Side-chain swaps in a minibinder against a TrmB domain-containing protein

The target was the transcription regulator TrmB N-terminal domain-containing protein from Candidatus Woesearchaeota.

Target sequence: MRRQFKLMSFACKAIRFEELLMCSFDLNKTDYFIYNFMLEQKGKNLTVNEIAEKAGKERTVIQKSMKRLFERNLVKRFQENLENGGYRFYYAPVEKREIKARLRDTVRKWAANVESAVNRW

Starting binder sequence: SLAEVFMQLAREALYLARQILNVLDEEEDPDDEEADKILEELFTELFAVGKKLEEAIDEKEKNQ

Co-folded model of the target and the binder:
């Protein structure tokens, strides 16, 4: 019930649009930093190792962050099969246009919930 | 009264939501920095109103 009326975390003190994105998708500061870093790499699909090296973060931090970002549909994952029978994952961020489309849908849903609350007061 | 406070907050929230939707619907370039500044201001106001709306709903439920 209470969660259905929340647009975003009330702990958010959004000043920049990117910080609003963090709050909207329940990201921590590390996930936000990594997502923006990936946006700056425009057109590149990166492995966890490449992200860790370029971002100056530990590999395990990046692995955990990729899991959270993937679960929240903020990164795309691509699989490459290796000749030795293994595989490797590459990641790319979901584009800003799509993120803004999701924000639009979230605001519409939230407004409808407010209207419902008014009607049921 | 709590009902009057809630209704005023709801009107403010719906107005802000409509303004946000207008900006998002009219936007041609997702990297438009001016539009992003407007969105940041509108979302900041919406968060404040949203928090007060939640508090009013919680207060009503506690009294039932």
């Amino acid at each position: 019930m209470r969660r259905q009326f929340k647009l975003m975390s009330f702990a958010c003190k959004a000043i920049r649009f990117e910080e609003l994105l963090m709050c909207s998708f329940d990201l921590n500061k590390t996930d936000y930093f990594i997502y923006n870093f990936m946006l700056e790499q425009k057109g590149k699909n990166l492995t966890v190792n490449e992200i860790a090296e370029k971002a100056g973060k530990e590999r395990t931090v990046i692995q955990k962050s990729m899991k959270r970002l993937f679960e929240r549909n903020l990164v795309k994952r691509f699989q490459e099969n290796l000749e030795n029978g293994g595989y490797r994952f590459y990641y790319a961020p979901v584009e800003k246009r799509e993120i803004k489309a999701r924000l639009r849908d979230t605001v519409r849903k939230w407004a409808a919930n407010v209207e419902s609350a008014v009607n049921r007061w | 009264s709590l009902a009057e406070v809630f209704m005023q907050l709801a009107r403010e929230a719906l107005y802000l939501a409509r303004q946000i939707l207008n900006v998002l619907d009219e936007e041609e370039d997702p990297d438009d920095e001016e539009a992003d500044k407007i969105l940041e201001e509108l979302f900041t106001e919406l968060f404040a109103v949203g928090k007060k709306l939640e508090e009013a709903i919680d207060e009503k439920e506690k009294n039932q």

Nothing was measured in the laboratory, and every structure and effect described here was computed.

In the first round, with L24F+D58E in the binder, predicted binding appeared unaffected. L24, in the first helix, lay against target K100 and R104, and the larger phenylalanine also reached L103. Position 58 made no lasting contact with either side chain, while binder L39 lost touch with target F17. The starting design remained the template, the best design so far and the basis for the next swaps.

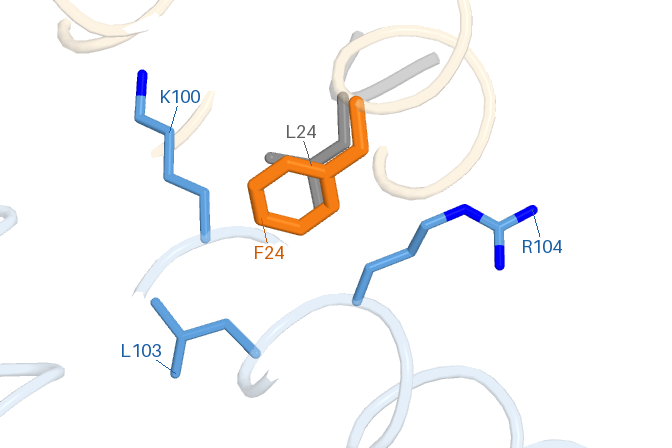
L24F beside target K100, L103 and R104, with the old side chain in gray, the new one in orange and target residues in blue. Here and below, any dashes link polar atoms that lie close in one sampled model; a bond that most other predictions lack is treated as absent in the text.

The second round brought F6W+E28W+E40Y+F43V, and the modelled hold on the target was looser. In the second helix, E40 had hydrogen-bonded to the backbone of target F17, and F43 had rested on target M8, L20 and V107. Neither replacement kept a stable contact, and the binder shifted. Binder W6 retained its partners, while W28 in the loop traded a backbone hydrogen bond for packing. The losses at 40 and 43 were plausible causes, though neither was tested alone.

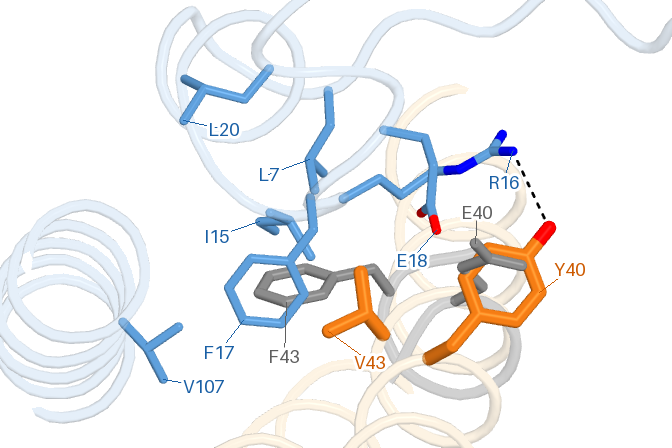
E40Y and F43V with target R16, F17, L20 and V107.

Modelling suggested that L21I+T44Q, in round three, did not affect recognition of the target. Isoleucine met the same target residues as leucine, R104, V107 and R108, and glutamine preserved the threonine's hydrogen bond to the backbone of target A14. Each swap conserved its position's role, and the template was unchanged.

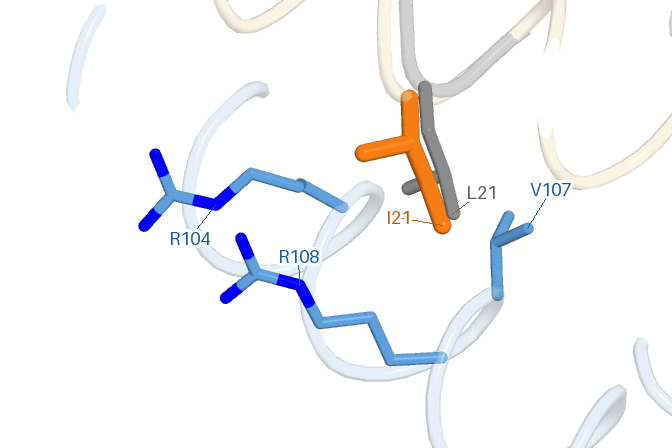
L21I with target R104, V107 and R108.

With D36E+E40D+F47Y+E54R in round four, computed binding appeared much the same. Binder E36 maintained the salt bridges, or pairings of opposite charges, with target K96 and K100. The shorter D40 lost its grip around target F17, Y47 moved from target M8, A14 and L20 to L21, and R54 left target F10. The contacts did not explain why so much rearrangement cost so little, and the swaps were not kept.

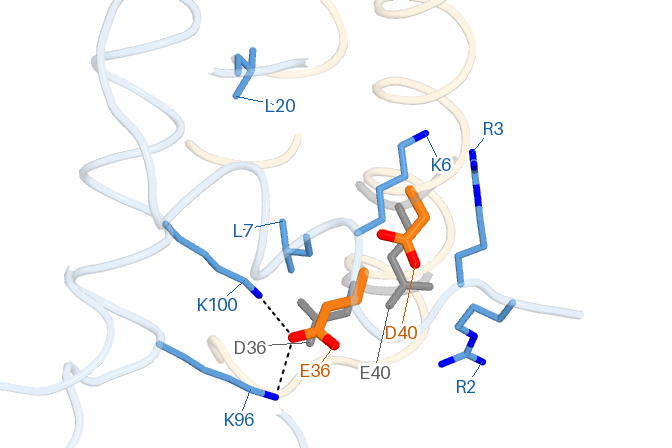
E40D and D36E with target K6, L7, L20, K96 and K100.

Round five introduced L9A+A13G+G50A+D58E, and the predicted hold was neither tighter nor looser. Removing the methyl group at binder position 13 left only a glancing contact with target W110, whereas adding one at 50 created packing against that ring. The two may have offset each other. Positions 9 and 58 had little or no contact, and the template stood.

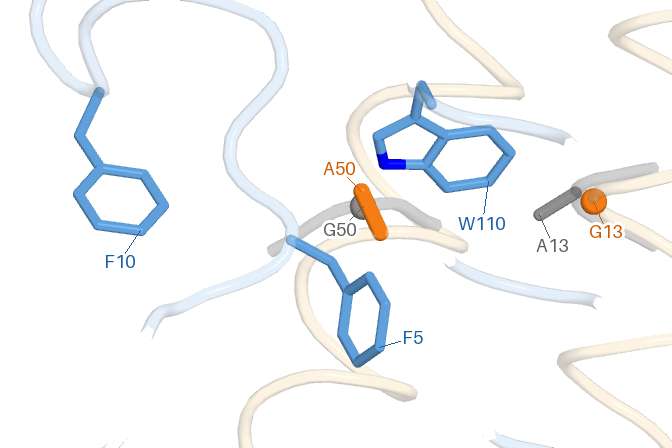
G50A and A13G with target F5, F10 and W110.

In round six, L2V+A17N+D25S+L53N was predicted to hinder recognition severely. No reliable bound arrangement emerged, so only the old contacts offered clues. Binder L53 had covered target W110 and V114, and A17 had sat just within reach of target V107 and A111. Polar asparagines may have been ill suited to these nonpolar surroundings. However, the binder's L2 contact with target W121 and its D25 salt bridge to target R104 were also at stake.

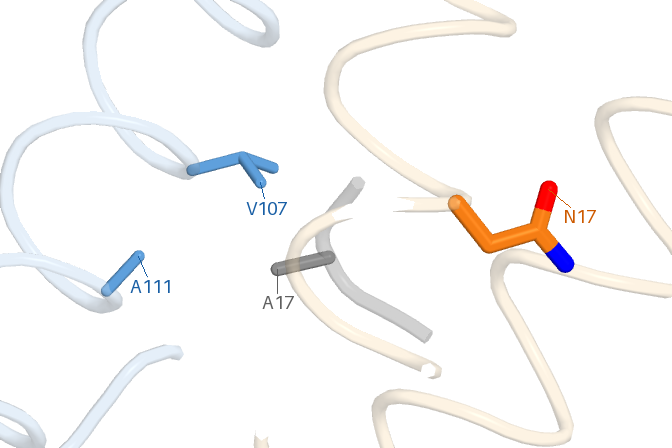
A17N near target V107 and A111, with the variant overlaid on the template's pose.

In the presence of A3M+D25Q+F47Y+E54W, in round seven, modelled binding appeared unaltered. Binder M3 still touched target W121, and Y47 settled against target F10, which W54 no longer reached. Neutral Q25 gave up the salt bridge to target R104, suggesting that this charge pair was dispensable. None of the swaps was retained.

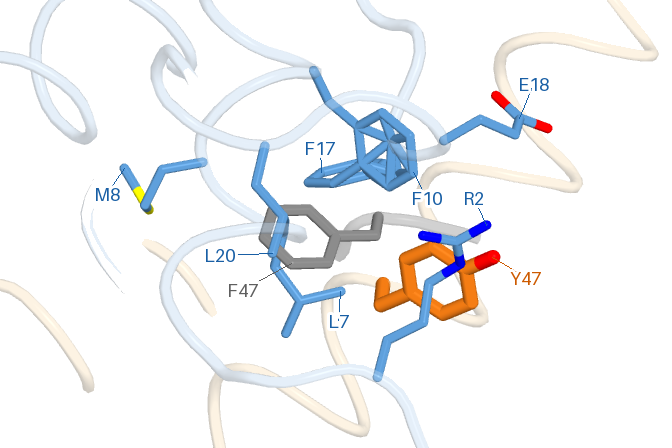
F47Y with target L7, M8, F10 and L20.

The eighth round tried G50S+K51R, with no clear effect on the predicted hold. Where glycine had only brushed the target, serine lay against W110 and hydrogen-bonded to the backbone of F5. Arginine lost the lysine's contact with target F10. Position 50 evidently had room for a side chain, but the template stayed as it was.

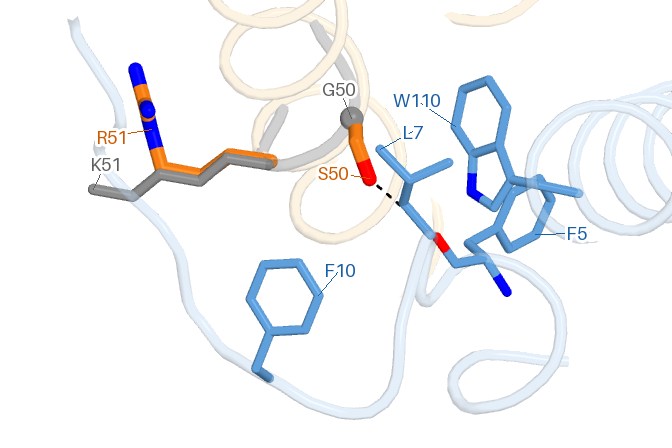
G50S and K51R with target F5, L7, F10 and W110.

The predictions for round nine indicated that F6M+L21M+L46T+K60A left recognition about the same. Binder M21 kept all the leucine's partners, and T46 still met target W110. M6 lost target A117 and V118, and A60 lost a backbone hydrogen bond to target W121. New contacts from binder A10, A17 and Q64 may have compensated. The set was not adopted.

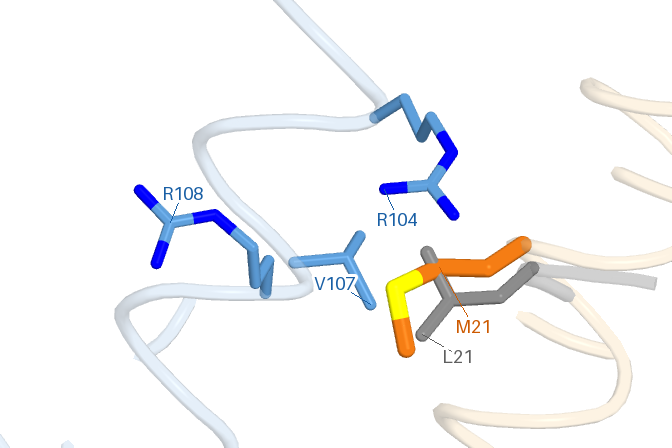
L21M with target R104, V107 and R108.

With E40L+F47W in round ten, predicted binding again appeared unaffected. Leucine gave up the hydrogen bond to target F17 but lay against target I15, R16 and L20, and it removed a negative charge from the vicinity of target E18. Tryptophan found target F10 and C12 in place of the phenylalanine's partners. Both sites seemed to allow alternative packing, and the template was unchanged.

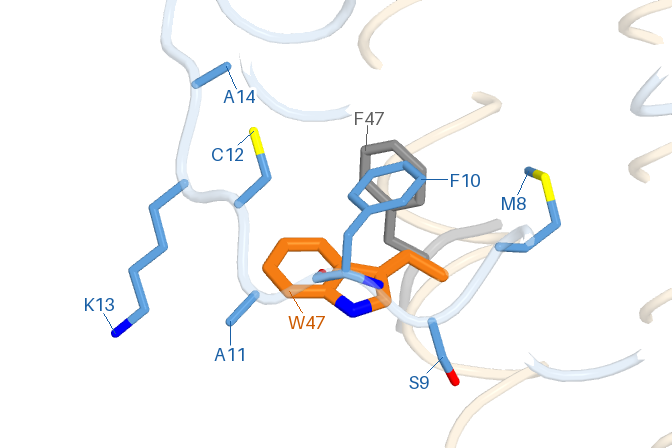
F47W with target M8, F10, C12 and A14.

Round eleven made the swaps L14I+D58A, and the computed hold neither tightened nor loosened. Isoleucine, which branches closer to the backbone than leucine, kept target V114 and E115 but lost A111. Position 58 remained clear of the target. Neither swap was carried forward.

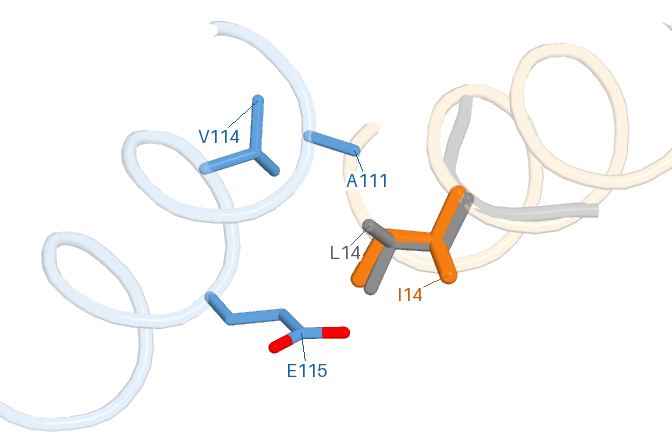
L14I with target A111, V114 and E115.

In round twelve, modelling suggested that L14Y+F43I+A56M+K60F hindered recognition. Binder Y14 lost target V114, and I43 touched only target L103 instead of M8, L20 and V107. Neither M56 nor F60 engaged target W121, and the binder moved. As in round two, a decline accompanied removal of the ring at 43, which hinted that its bulk mattered, although the other swaps could have contributed.

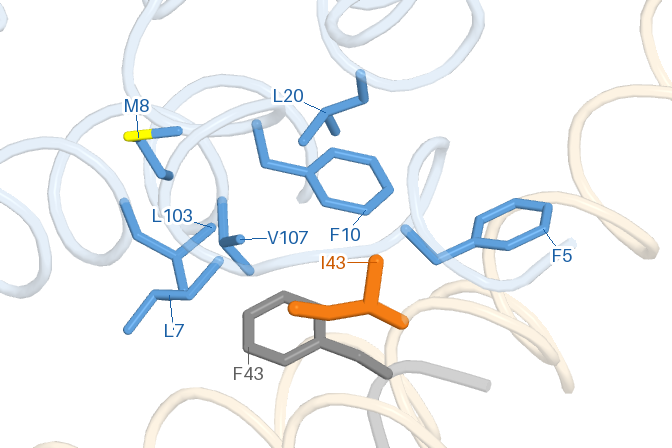
F43I with target M8, L20, L103 and V107.

In the presence of I20F+K51D, in round thirteen, predicted binding appeared diminished. Binder I20 had touched only target V107. Phenylalanine also reached target L20 and L103, but the binder shifted and lost contacts with target R16, F17 and R97. D51 left target F10, as R51 had done without penalty. Crowding by the new ring was therefore a reasonable inference, though the charge reversal at 51 could not be excluded. The starting design was still the template.

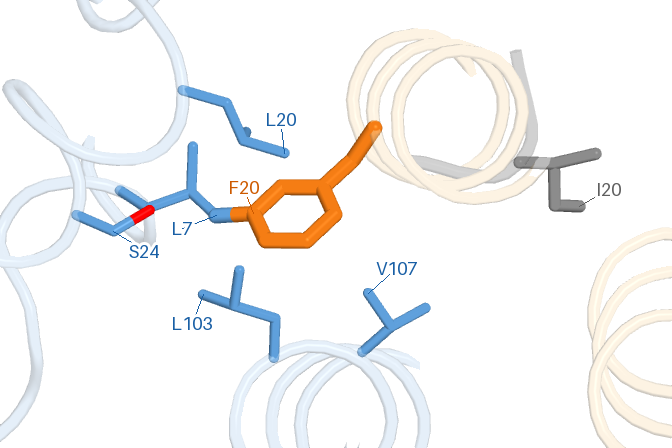
I20F with target L20, L103 and V107, with the old binder overlaid on the new pose.

Round fourteen tested L24M+D25E, and the modelled hold was essentially unchanged. Like phenylalanine before it, methionine at 24 extended to target L103 while keeping K100 and R104. The longer glutamate moved its salt bridge from target R104 to R108, exchanging one arginine for another. The pair was not kept.

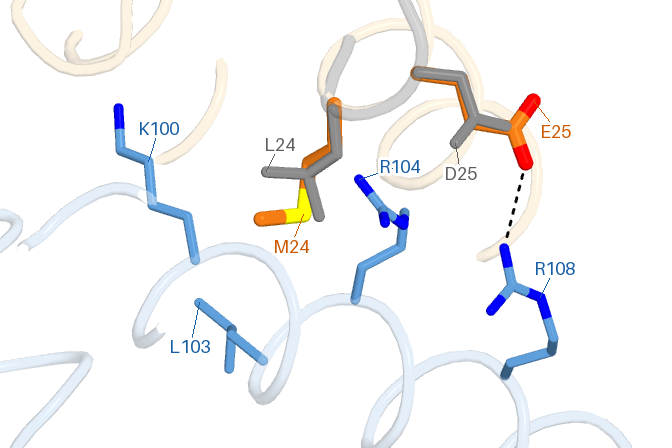
L24M and D25E with target K100, L103, R104 and R108.

In round fifteen, A17S+L24K+P30I+L46A was predicted to impair recognition greatly. The binder could not be placed reliably, leaving the cause uncertain. Lysine at 24 would have put a positive charge beside target K100 and R104. Binder P30 had braced the loop against target R97 and K100, and L46 had covered target W110. As in round six, the small A17 had also been replaced with a polar residue.

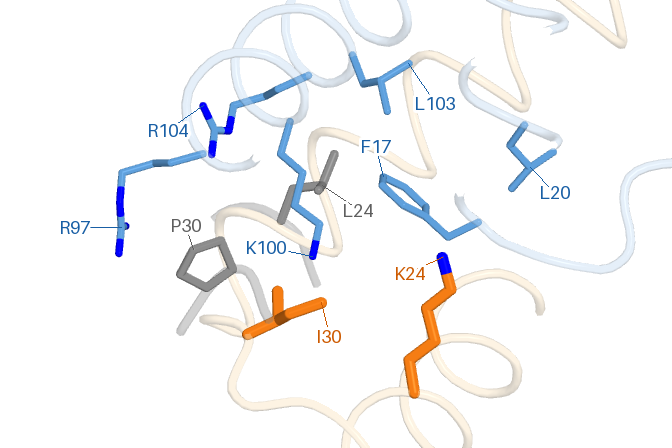
L24K and P30I near target R97, K100, L103 and R104, with the variant overlaid on the template's pose.

With L21I+L24F+D36E+K62N in round sixteen, predicted binding appeared enhanced. Binder I21 kept the leucine's contacts, and F24 added target L103. E36 preserved both salt bridges and, being longer than aspartate, also packed against target K100. Position 62 stayed off the interface. The first three swaps had each appeared in a neutral round, so the gain may have depended on their combination, and none could be credited alone. This design became the template.

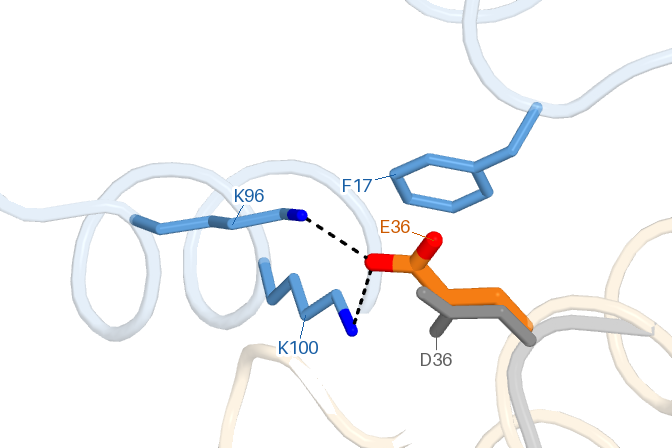
D36E with target F17, K96 and K100.

Round seventeen added L46F+G50I, and the computed hold was tighter. Binder F46 stayed on target W110 but gave up L7, while I50 packed against target L7 and M8 where glycine had offered no side chain. Binder F47 now reached W110 too, although A13 and L53 lost it. Alanine and serine at 50 had brought no gain, so greater nonpolar bulk across the two positions may have filled the space better. Both swaps entered the template.

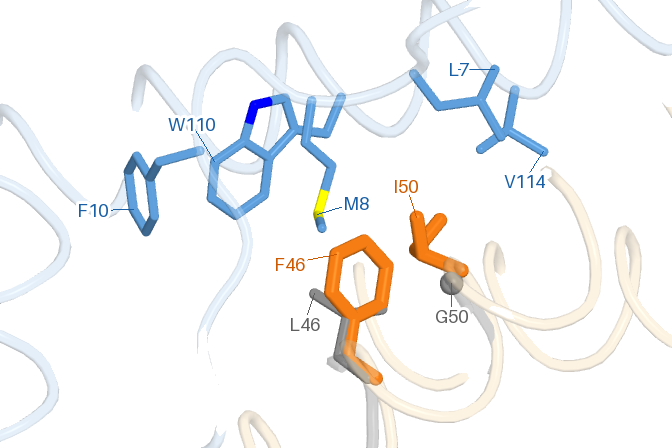
L46F and G50I with target L7, M8 and W110.

In round eighteen, the predictions suggested that A3K+F47I hindered recognition. Binder K3 still touched target W121. F47, however, had spanned target M8, F10, C12, L20 and W110, and isoleucine retained only M8. Because tyrosine and tryptophan had been tolerated in the earlier template, loss of the aromatic ring was the likelier cause, though it was not isolated. Neither swap was kept.

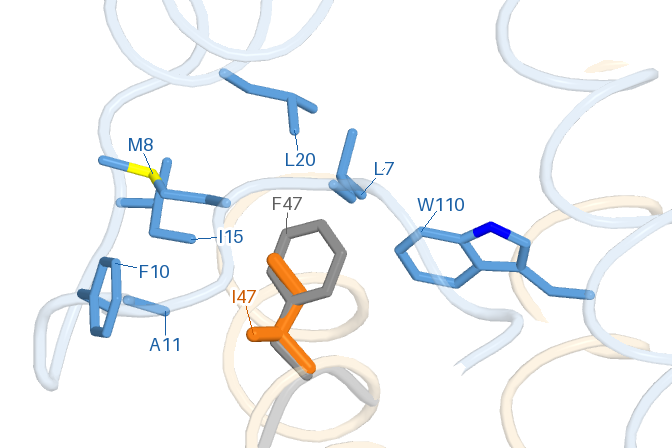
F47I with target M8, F10, L20 and W110.

The best design was thus that of round seventeen, carrying L21I+L24F+D36E+L46F+G50I+K62N. It was predicted to bind far better than the starting design, with a confidently modelled interface.

Final binder sequence: SLAEVFMQLAREALYLARQIINVFDEEEDPDDEEAEKILEELFTEFFAVIKKLEEAIDEKENNQ

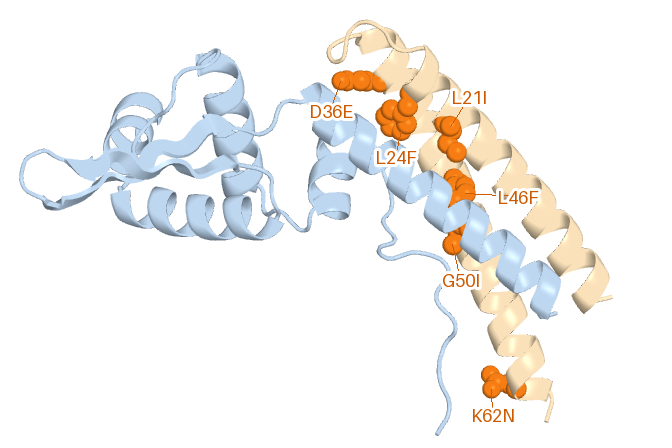
The final complex, with the target in pale blue, the binder in pale orange and side chains that differ from the start as orange spheres.

Overall, the predictions favored a binder that covered the target's nonpolar surface with both helices. In the second helix, this meant phenylalanine at 43 against target L20 and V107, an aromatic ring at 47 near target M8 and F10, and the pairing of F46 and I50 over target W110, L7 and M8. In the first, it meant aliphatic residues at 14, 20 and 21 and a nonpolar residue at 24, with F6 and its neighbors against target W121. Acidic residues at 27, 31 and 36 complemented target K96 and K100, whereas the salt bridge at 25 and the hydrogen bond at 40 seemed replaceable.

The predictions disfavored designs with smaller branched side chains at 43 or 47, a ring at 20, polar residues at 17 or 53, or lysine at 24. Each of these was tested alongside other swaps, so they remained inferences about what to avoid.